# Designing an antibody Fv against a thioredoxin domain-containing protein

The target is a thioredoxin domain-containing protein from Bacteria candidate phyla: MLLFFYGEECPHCHRMMPLLDRLEAEHSVKFQRLETWHNAENARKLKEYDPGGEKCGGVPFFFNINTQAFVCGEVAYEDLLPLIGDAEEADA

The starting Fv, numbered sequentially along each chain: VH: QVQLVQSGAEVKKPGASVKVSCKASGYTFTDHMINWVRQAPGQGLEWMGWIWPKSGVTNYAQKVQGRVTMTADTSTSTAYMDLRSLRSDDTAVYYCARDGIDYDTTSLAALDVWGQGTTVTVSS VL: DIVMTQTPLSLSVTPGQPASISCKSSQSLSDFNGKNYLYWYLQKPGQPPQLLIYEASNRASGVPDRFSGSGSGTDFTLKISRVEAEDVGIYYCMQDIQAPYTFGQGTKVEIK

Predicted structure:
Amino acid sequence: MLLFFYGEECPHCHRMMPLLDRLEAEHSVKFQRLETWHNAENARKLKEYDPGGEKCGGVPFFFNINTQAFVCGEVAYEDLLPLIGDAEEADA
Amino acid sequence: QVQLVQSGAEVKKPGASVKVSCKASGYTFTDHMINWVRQAPGQGLEWMGWIWPKSGVTNYAQKVQGRVTMTADTSTSTAYMDLRSLRSDDTAVYYCARDGIDYDTTSLAALDVWGQGTTVTVSS
Amino acid sequence: DIVMTQTPLSLSVTPGQPASISCKSSQSLSDFNGKNYLYWYLQKPGQPPQLLIYEASNRASGVPDRFSGSGSGTDFTLKISRVEAEDVGIYYCMQDIQAPYTFGQGTKVEIK
């Protein structure tokens, strides 16, 4: 299961959204997109998957629950690719 | 080609409002933020805020908070900046600039394409 | 607000000679991955600013290879290996690691 944690007013998150849209289309995967700056439940989930900020310490934060792979911040398209390999197999 | 074309120069009196337009072409308007940056005569660059056209979400610089409204019309690919209660120190050239992603190089770059600028003069 | 300090504020350069501009930030511009949210712009006389360097060291499309950026964290440098007449203008560094986005004061480069 693939997660994308973001903030509504986070410009770096918005820059990543077109790349994520492309990734979803090209690889037939779906991220659950979780807004954390105005949604307390999603903010709690962010802390659950990034306890103490040890992984990213904030948003944007991309996470594969099954493999524990993650990506922090603004990255290139190809840096997102490792997130989806095992997720595609797990969903099949 | 990517292009941002702004509306023409404006002369205003203190207390008035101005609305500057920024027409985008050559790219998917809803995939890029639009920033507004101003430059007073002989001075440096001052960021005013950005808008995310897809959702209308904005972030404004504190100096203009409460006096500025940024909007976007996705049907015409046009962003707008409305500055109210003008003062003489609002005299500046106002630029729109997009935040970019280059799908060919997968590079992310802030303020990669700028409009030509709109001169706003506020004088009594 | 992150304060961006450029030095020098003015340069007068003999054509064909190198130029170097420093930009220092009051906070680190590096994220968890080591990416630096630092940009260089050139504003030629009578024109809008144009992007020269993104991510501290990457040249934007169409920018000549005589321009190079370096640095990380809080200390950044723009170098012009051989200044040409078309390089005249005001150079700005800018950060976008956090709002408000802030620019350096500018460095005016002239040909002497």

All structures and binding effects here are computed rather than measured, so they may be mistaken.

Trial 1. VH D99A, in CDR-H3, is predicted to impair binding severely. In the starting design, which is our first reference, D99 forms a salt bridge with R15 on a target helix. Alanine has no charge to offer the arginine, and the variant cannot be placed on the target with confidence. We keep the aspartate.

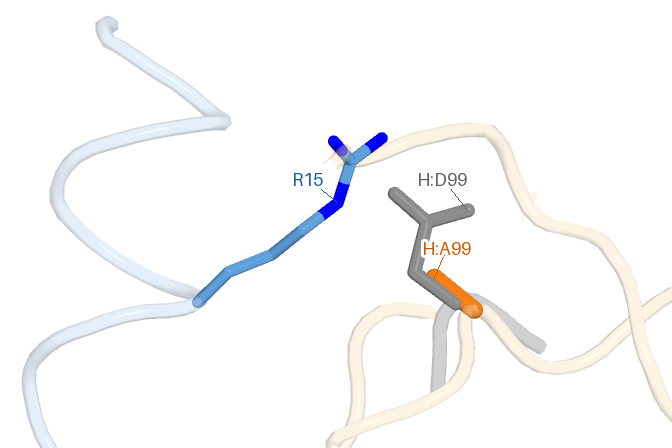
VH D99A near target R15, with the variant laid onto the reference pose, the old side chain in gray, the new one in orange and target residues in blue. Throughout, dashed lines are the polar contacts of just the one model drawn; the discussion ignores those that don't recur across predictions.

Trial 2. With VH D31E, in CDR-H1, predicted binding is essentially unchanged. Aspartate rests against target P18, and glutamate does the same. The extra methylene preserves the charge and apparently finds nothing more to do, so the reference stays as it is.

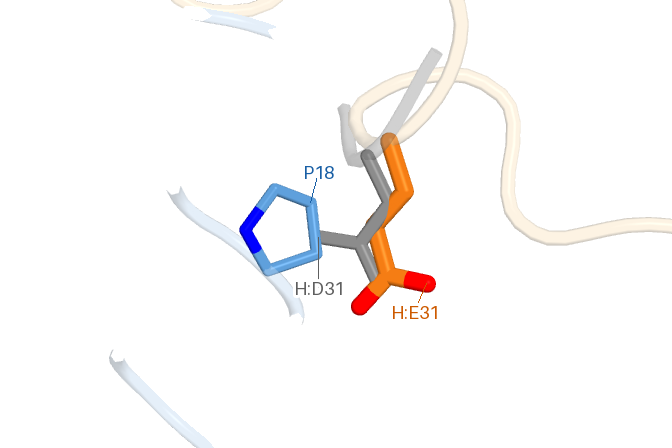
VH D31E beside target P18.

Trial 3. VL N33L, in CDR-L1, is predicted to diminish binding sharply. The asparagine hydrogen-bonds to the backbone of C72, in a strand of the target. Leucine is similar in size, but its side chain cannot form hydrogen bonds, which may be why the model finds no convincing pose. The change is dropped.

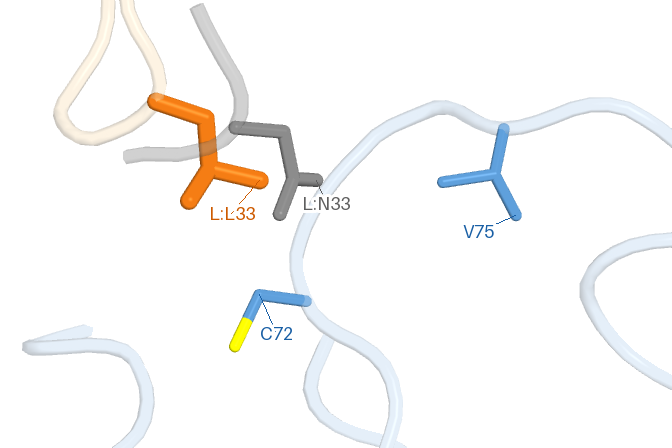
VL N33L with target C72 and V75.

Trial 4. For VL Y37P, also in CDR-L1, predicted binding is greatly reduced. The tyrosine ring lies against target H12 and E74, linking a helix and a loop. With proline, the placement of the Fv becomes uncertain. Proline both removes the aromatic surface and constrains the backbone, and either could be responsible. Y37 stays.

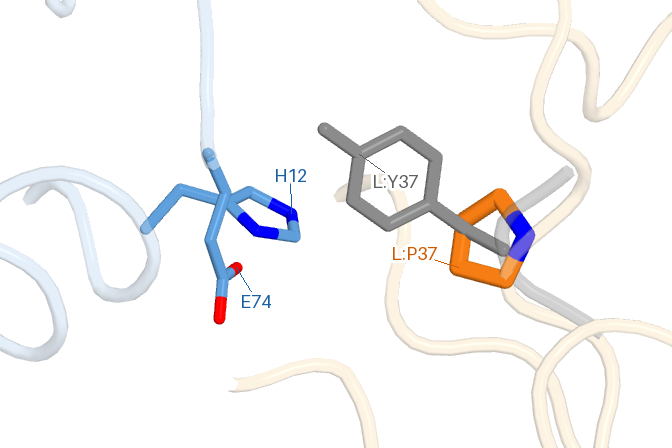
VL Y37P with target H12 and E74.

Trial 5. VL N33V is predicted to impair binding heavily. Like leucine, valine gives up the hydrogen bond to the backbone of target C72 and yields no reliable complex. Two hydrophobic side chains of different sizes now fare alike, suggesting that the missing polar group is the problem. We keep asparagine.

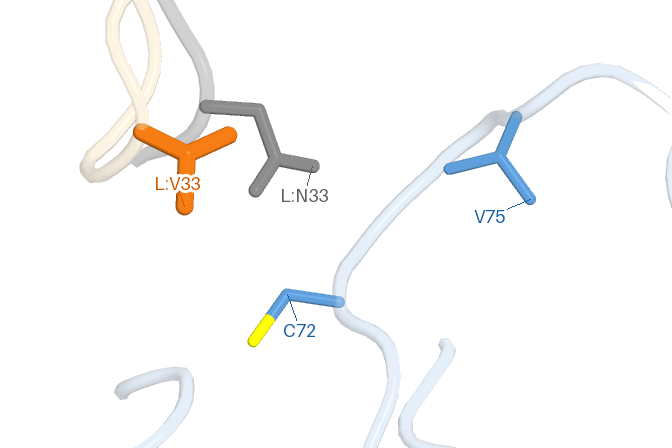
VL N33V with target C72 and V75.

Trial 6. With VH D99G, predicted binding is again greatly reduced. Glycine removes the side chain that pairs with target R15, and no trustworthy pose emerges. It may also loosen CDR-H3, but the loss it shares with alanine is the carboxylate, which makes that the simpler explanation. D99 remains.

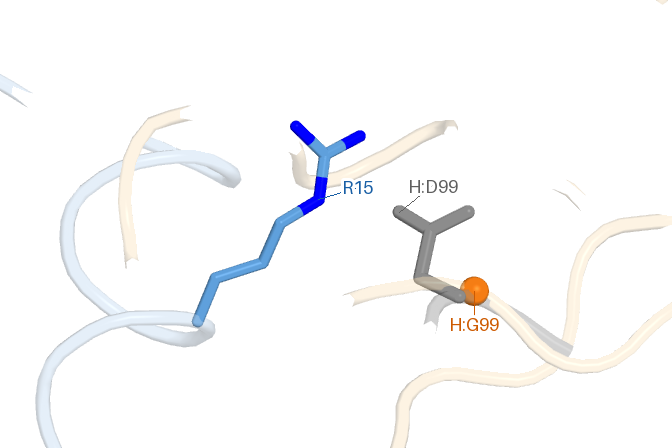
VH D99G near target R15, with the variant laid onto the reference pose.

Trial 7. VH M33F, in CDR-H1, is predicted to diminish binding drastically. Methionine nestles against target P11, while the phenylalanine variant has no dependable pose. Both residues are hydrophobic, so shape is the likely issue: a flexible chain can bend into a space that a rigid ring may crowd. The reference keeps M33.

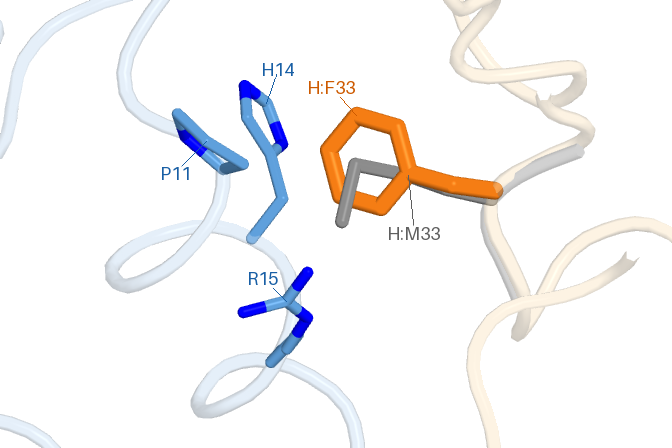
VH M33F with target P11, H14 and R15.

Trial 8. VH T106P, in CDR-H3, leaves predicted binding about unchanged. Threonine sits against target Y77 and hydrogen-bonds to E78, whereas proline only grazes A76. VH V57 also loses touch with target E9. The contacts do not explain why these losses cost so little, though they suggest that the threonine's interactions are dispensable here. The change is not adopted.

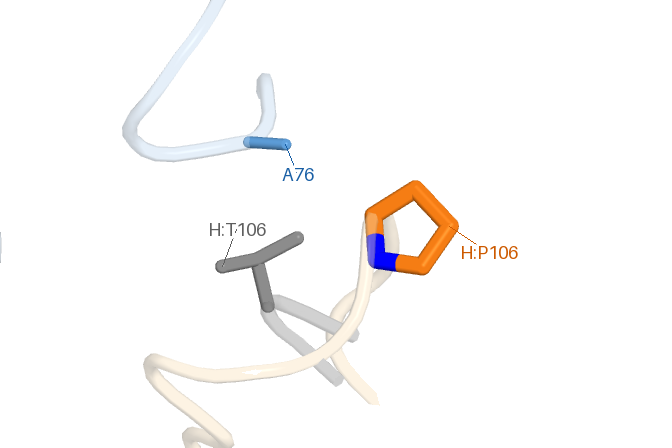
VH T106P near target A76, with the old binder laid onto the new pose.

Trial 9. After VL Y39V, at the end of CDR-L1, predicted binding is roughly unchanged. Tyrosine only brushes target R15, and the smaller valine makes no lasting contact with the target. VH Y103 leaves target R22 and VL D96 loses its backbone hydrogen bond to target H12, both at little apparent cost. With nothing gained, Y39 stays.

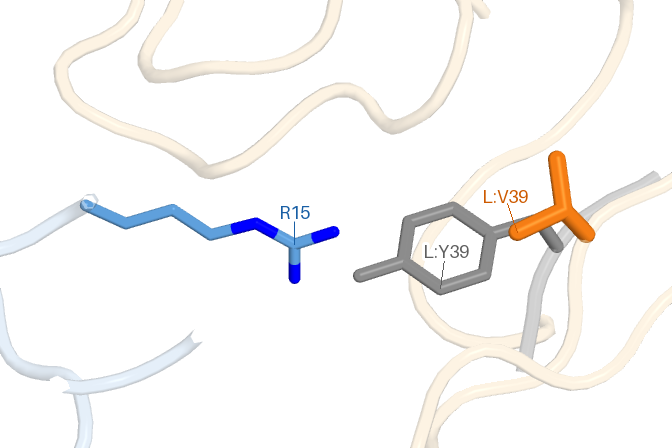
VL Y39V near target R15.

Trial 10. VL F32K, in CDR-L1, is predicted to boost binding. Phenylalanine lies against K55 and C56 in a target loop. Lysine retains the contact with C56 and adds a hydrogen bond to its backbone. A long side chain with a polar tip seems to suit this loop, since it can both pack and reach exposed backbone. This variant becomes the reference.

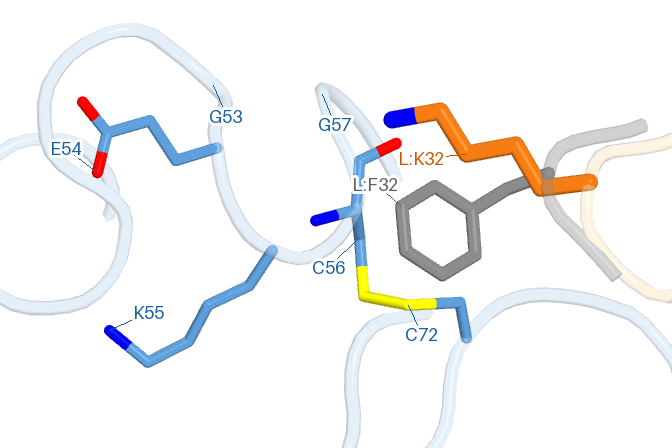
VL F32K with the target loop from G53 to G57, and C72.

Trial 11. VL D31E, next door in CDR-L1, is predicted to impair binding. Aspartate makes only glancing contact with target E74, and glutamate has no stable target contact, so the effect looks indirect. VL K32 shifts its hydrogen bond from the backbone of target C56 to that of G53, VL K35 loses its salt bridge to E74, and VH L108 comes away from L19. A new contact between VL Y101 and target P11 apparently fails to compensate, and we keep D31.

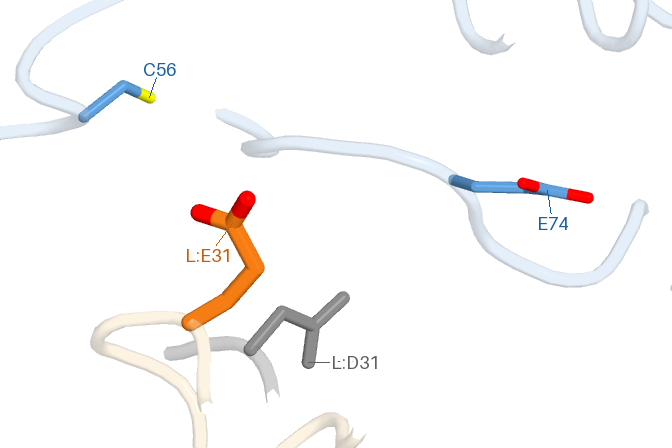
VL D31E with target C56 and E74.

Trial 12. With VL A99E, in CDR-L3, predicted binding is improved. Alanine has no consistent contact with the target, and glutamate just reaches P11. Meanwhile, VH T106 loses contact with target A76, and VL I97 loses its backbone hydrogen bond to H12. These contacts do not account for the gain. E99 joins K32 in the new reference.

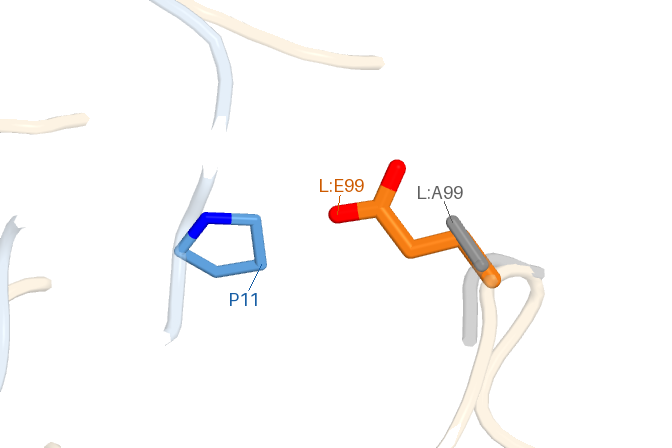
VL A99E near target P11.

Trial 13. VL D96S, in CDR-L3, is predicted to diminish binding greatly. The aspartate forms a salt bridge with target R15 and a hydrogen bond from its backbone to H12; serine merely skims both residues. VH I101 gains contact with target L19 and VL I97 regains its bond to H12, but these seem poor substitutes. R15 appears to need an acidic partner from each chain, and D96 stays.

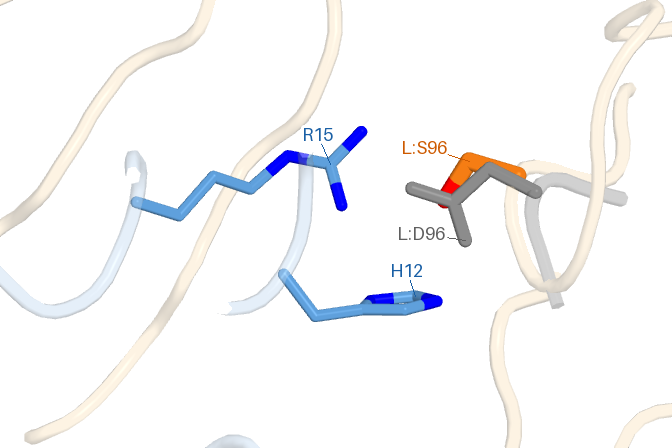
VL D96S with target H12 and R15.

Trial 14. VL Y39L leaves predicted binding much the same. Like valine, leucine gives up the faint contact with target R15. The backbone hydrogen bond to target H12 passes from VL D96 to VL I97, and VH I101 picks up target L19. Position 39 seems tolerant of smaller hydrophobic residues, but the reference is left alone.

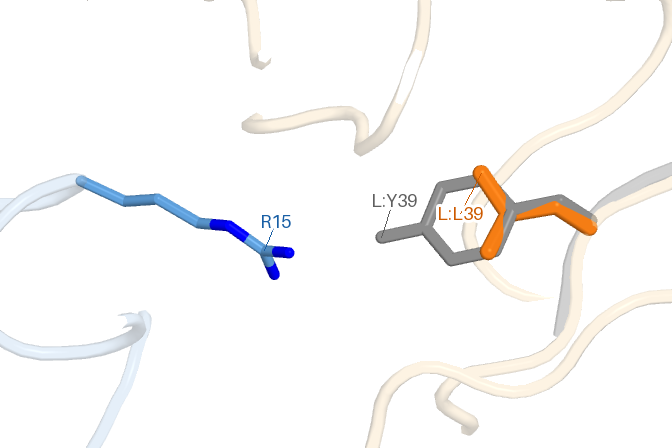
VL Y39L near target R15.

Trial 15. Under VH D99T, predicted binding is severely reduced. In the reference, aspartate both presses against target R15 and pairs with its charge. Threonine offers similar size and a hydroxyl group, yet gives no credible pose. Together with alanine and glycine, this points to the negative charge as the feature that matters. We retain D99.

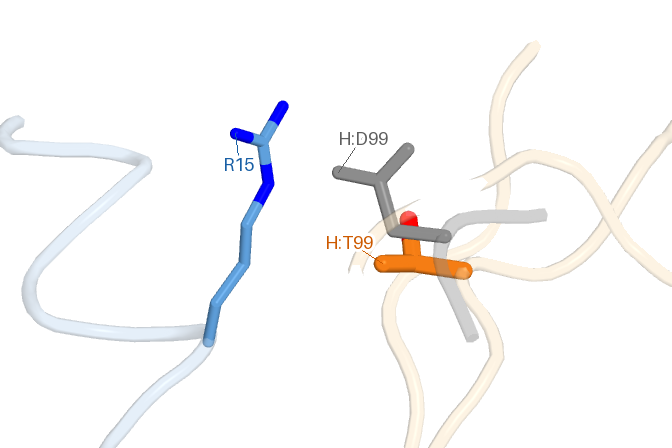
VH D99T near target R15.

Trial 16. VH L108P, in CDR-H3, is predicted to boost binding substantially. Proline sits against the same target residues as leucine: R15, L19 and E74. The gains appear around it, as VH M33 meets target H14, VH I101 meets L19, and VH T106 forms a backbone-to-backbone hydrogen bond with Y77. Proline may hold the loop in a better-fitting shape while preserving the nonpolar contact. It is carried into the new reference.

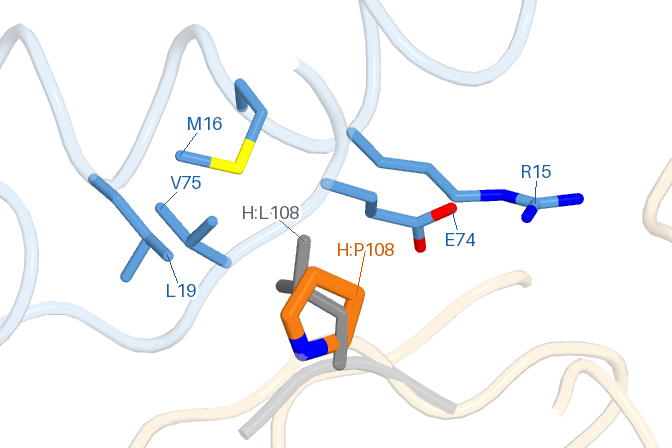
VH L108P with target R15, M16, L19, E74 and V75.

Trial 17. For VL N33H, predicted binding is about unchanged. Histidine trades the hydrogen bond to the backbone of target C72 for one to the backbone of K55, while still leaning on C72. VH P108 gains target M16, but VH M33 loses R15 and VL Y37 loses E74. Set beside leucine and valine, this suggests that the position needs to hydrogen-bond to target backbone, with some freedom over where. N33 is kept.

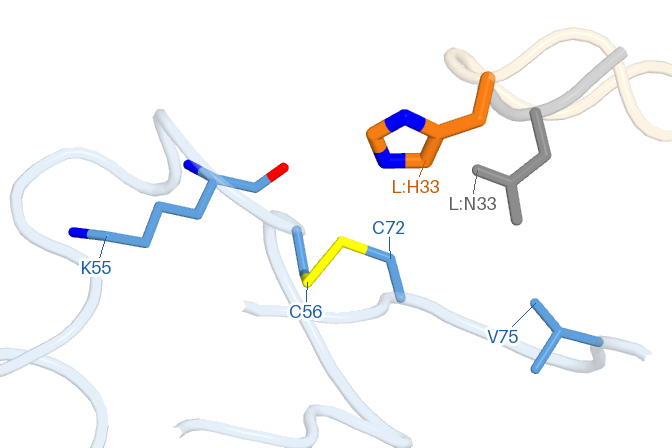
VL N33H with target K55, C56, C72 and V75.

Trial 18. VH P108S is predicted to impair binding markedly. Serine hydrogen-bonds to target E74 but gives up proline's packing against R15, L19 and E74. VH T106 gains contact with target A76, while VH M33 loses R15. The new hydrogen bond probably cannot repay the loss of nonpolar surface and loop rigidity, so proline stays.

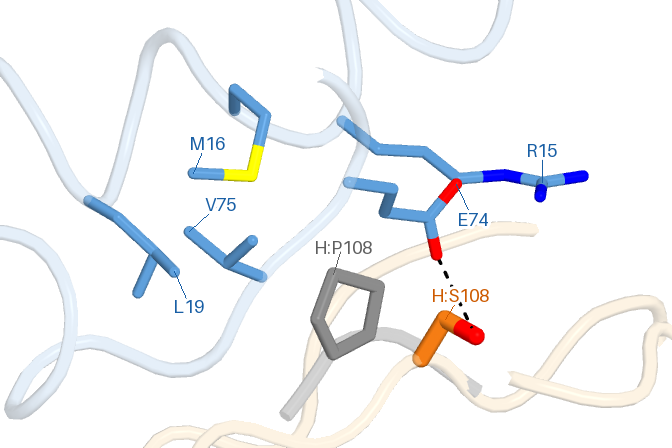
VH P108S with target R15, M16, L19, E74 and V75.

The best design overall is the reference from trial 16. It carries VL F32K, VL A99E and VH L108P, and its predicted binding is greatly improved over the start, with a confidently modelled interface.

Its sequence is: VH: QVQLVQSGAEVKKPGASVKVSCKASGYTFTDHMINWVRQAPGQGLEWMGWIWPKSGVTNYAQKVQGRVTMTADTSTSTAYMDLRSLRSDDTAVYYCARDGIDYDTTSPAALDVWGQGTTVTVSS VL: DIVMTQTPLSLSVTPGQPASISCKSSQSLSDKNGKNYLYWYLQKPGQPPQLLIYEASNRASGVPDRFSGSGSGTDFTLKISRVEAEDVGIYYCMQDIQEPYTFGQGTKVEIK

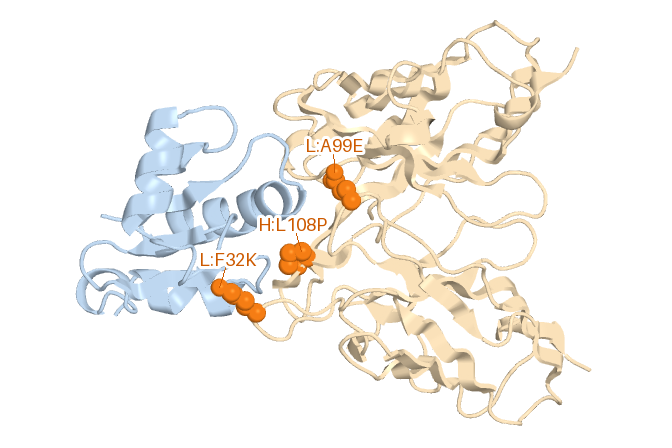
The whole final complex, with the target in pale blue, the Fv in pale orange and side chains that differ from the start as orange spheres.

What does this target want from a binder? Above all, the predictions favor acidic partners for target R15, at both VH 99 and VL 96. Every neutral replacement tried at these positions is very costly. Nearby, they favor proline at VH 108, against target R15, L19 and E74, over either leucine or serine. They also prefer flexible methionine to phenylalanine at VH 33, by target P11, and tyrosine to proline at VL 37, by target H12 and E74.

Along the target's K55, C56 and C72, the predictions favor side chains that can hydrogen-bond to backbone: asparagine or histidine at VL 33, and lysine at VL 32. Glutamate is favored at VL 99 for reasons that remain unclear, and neither it nor K32 is among the final model's main contacts. VH W50 and W52 cover target H14, and VL K35 pairs with target E74, although these positions go untested.

VH 31, VH 106 and VL 39 tolerate the changes tried without benefiting from them. The predictions argue against removing either charge beside R15, making VL 33 aliphatic, lengthening VL D31, or trading the packing at VH 108 for a small polar side chain.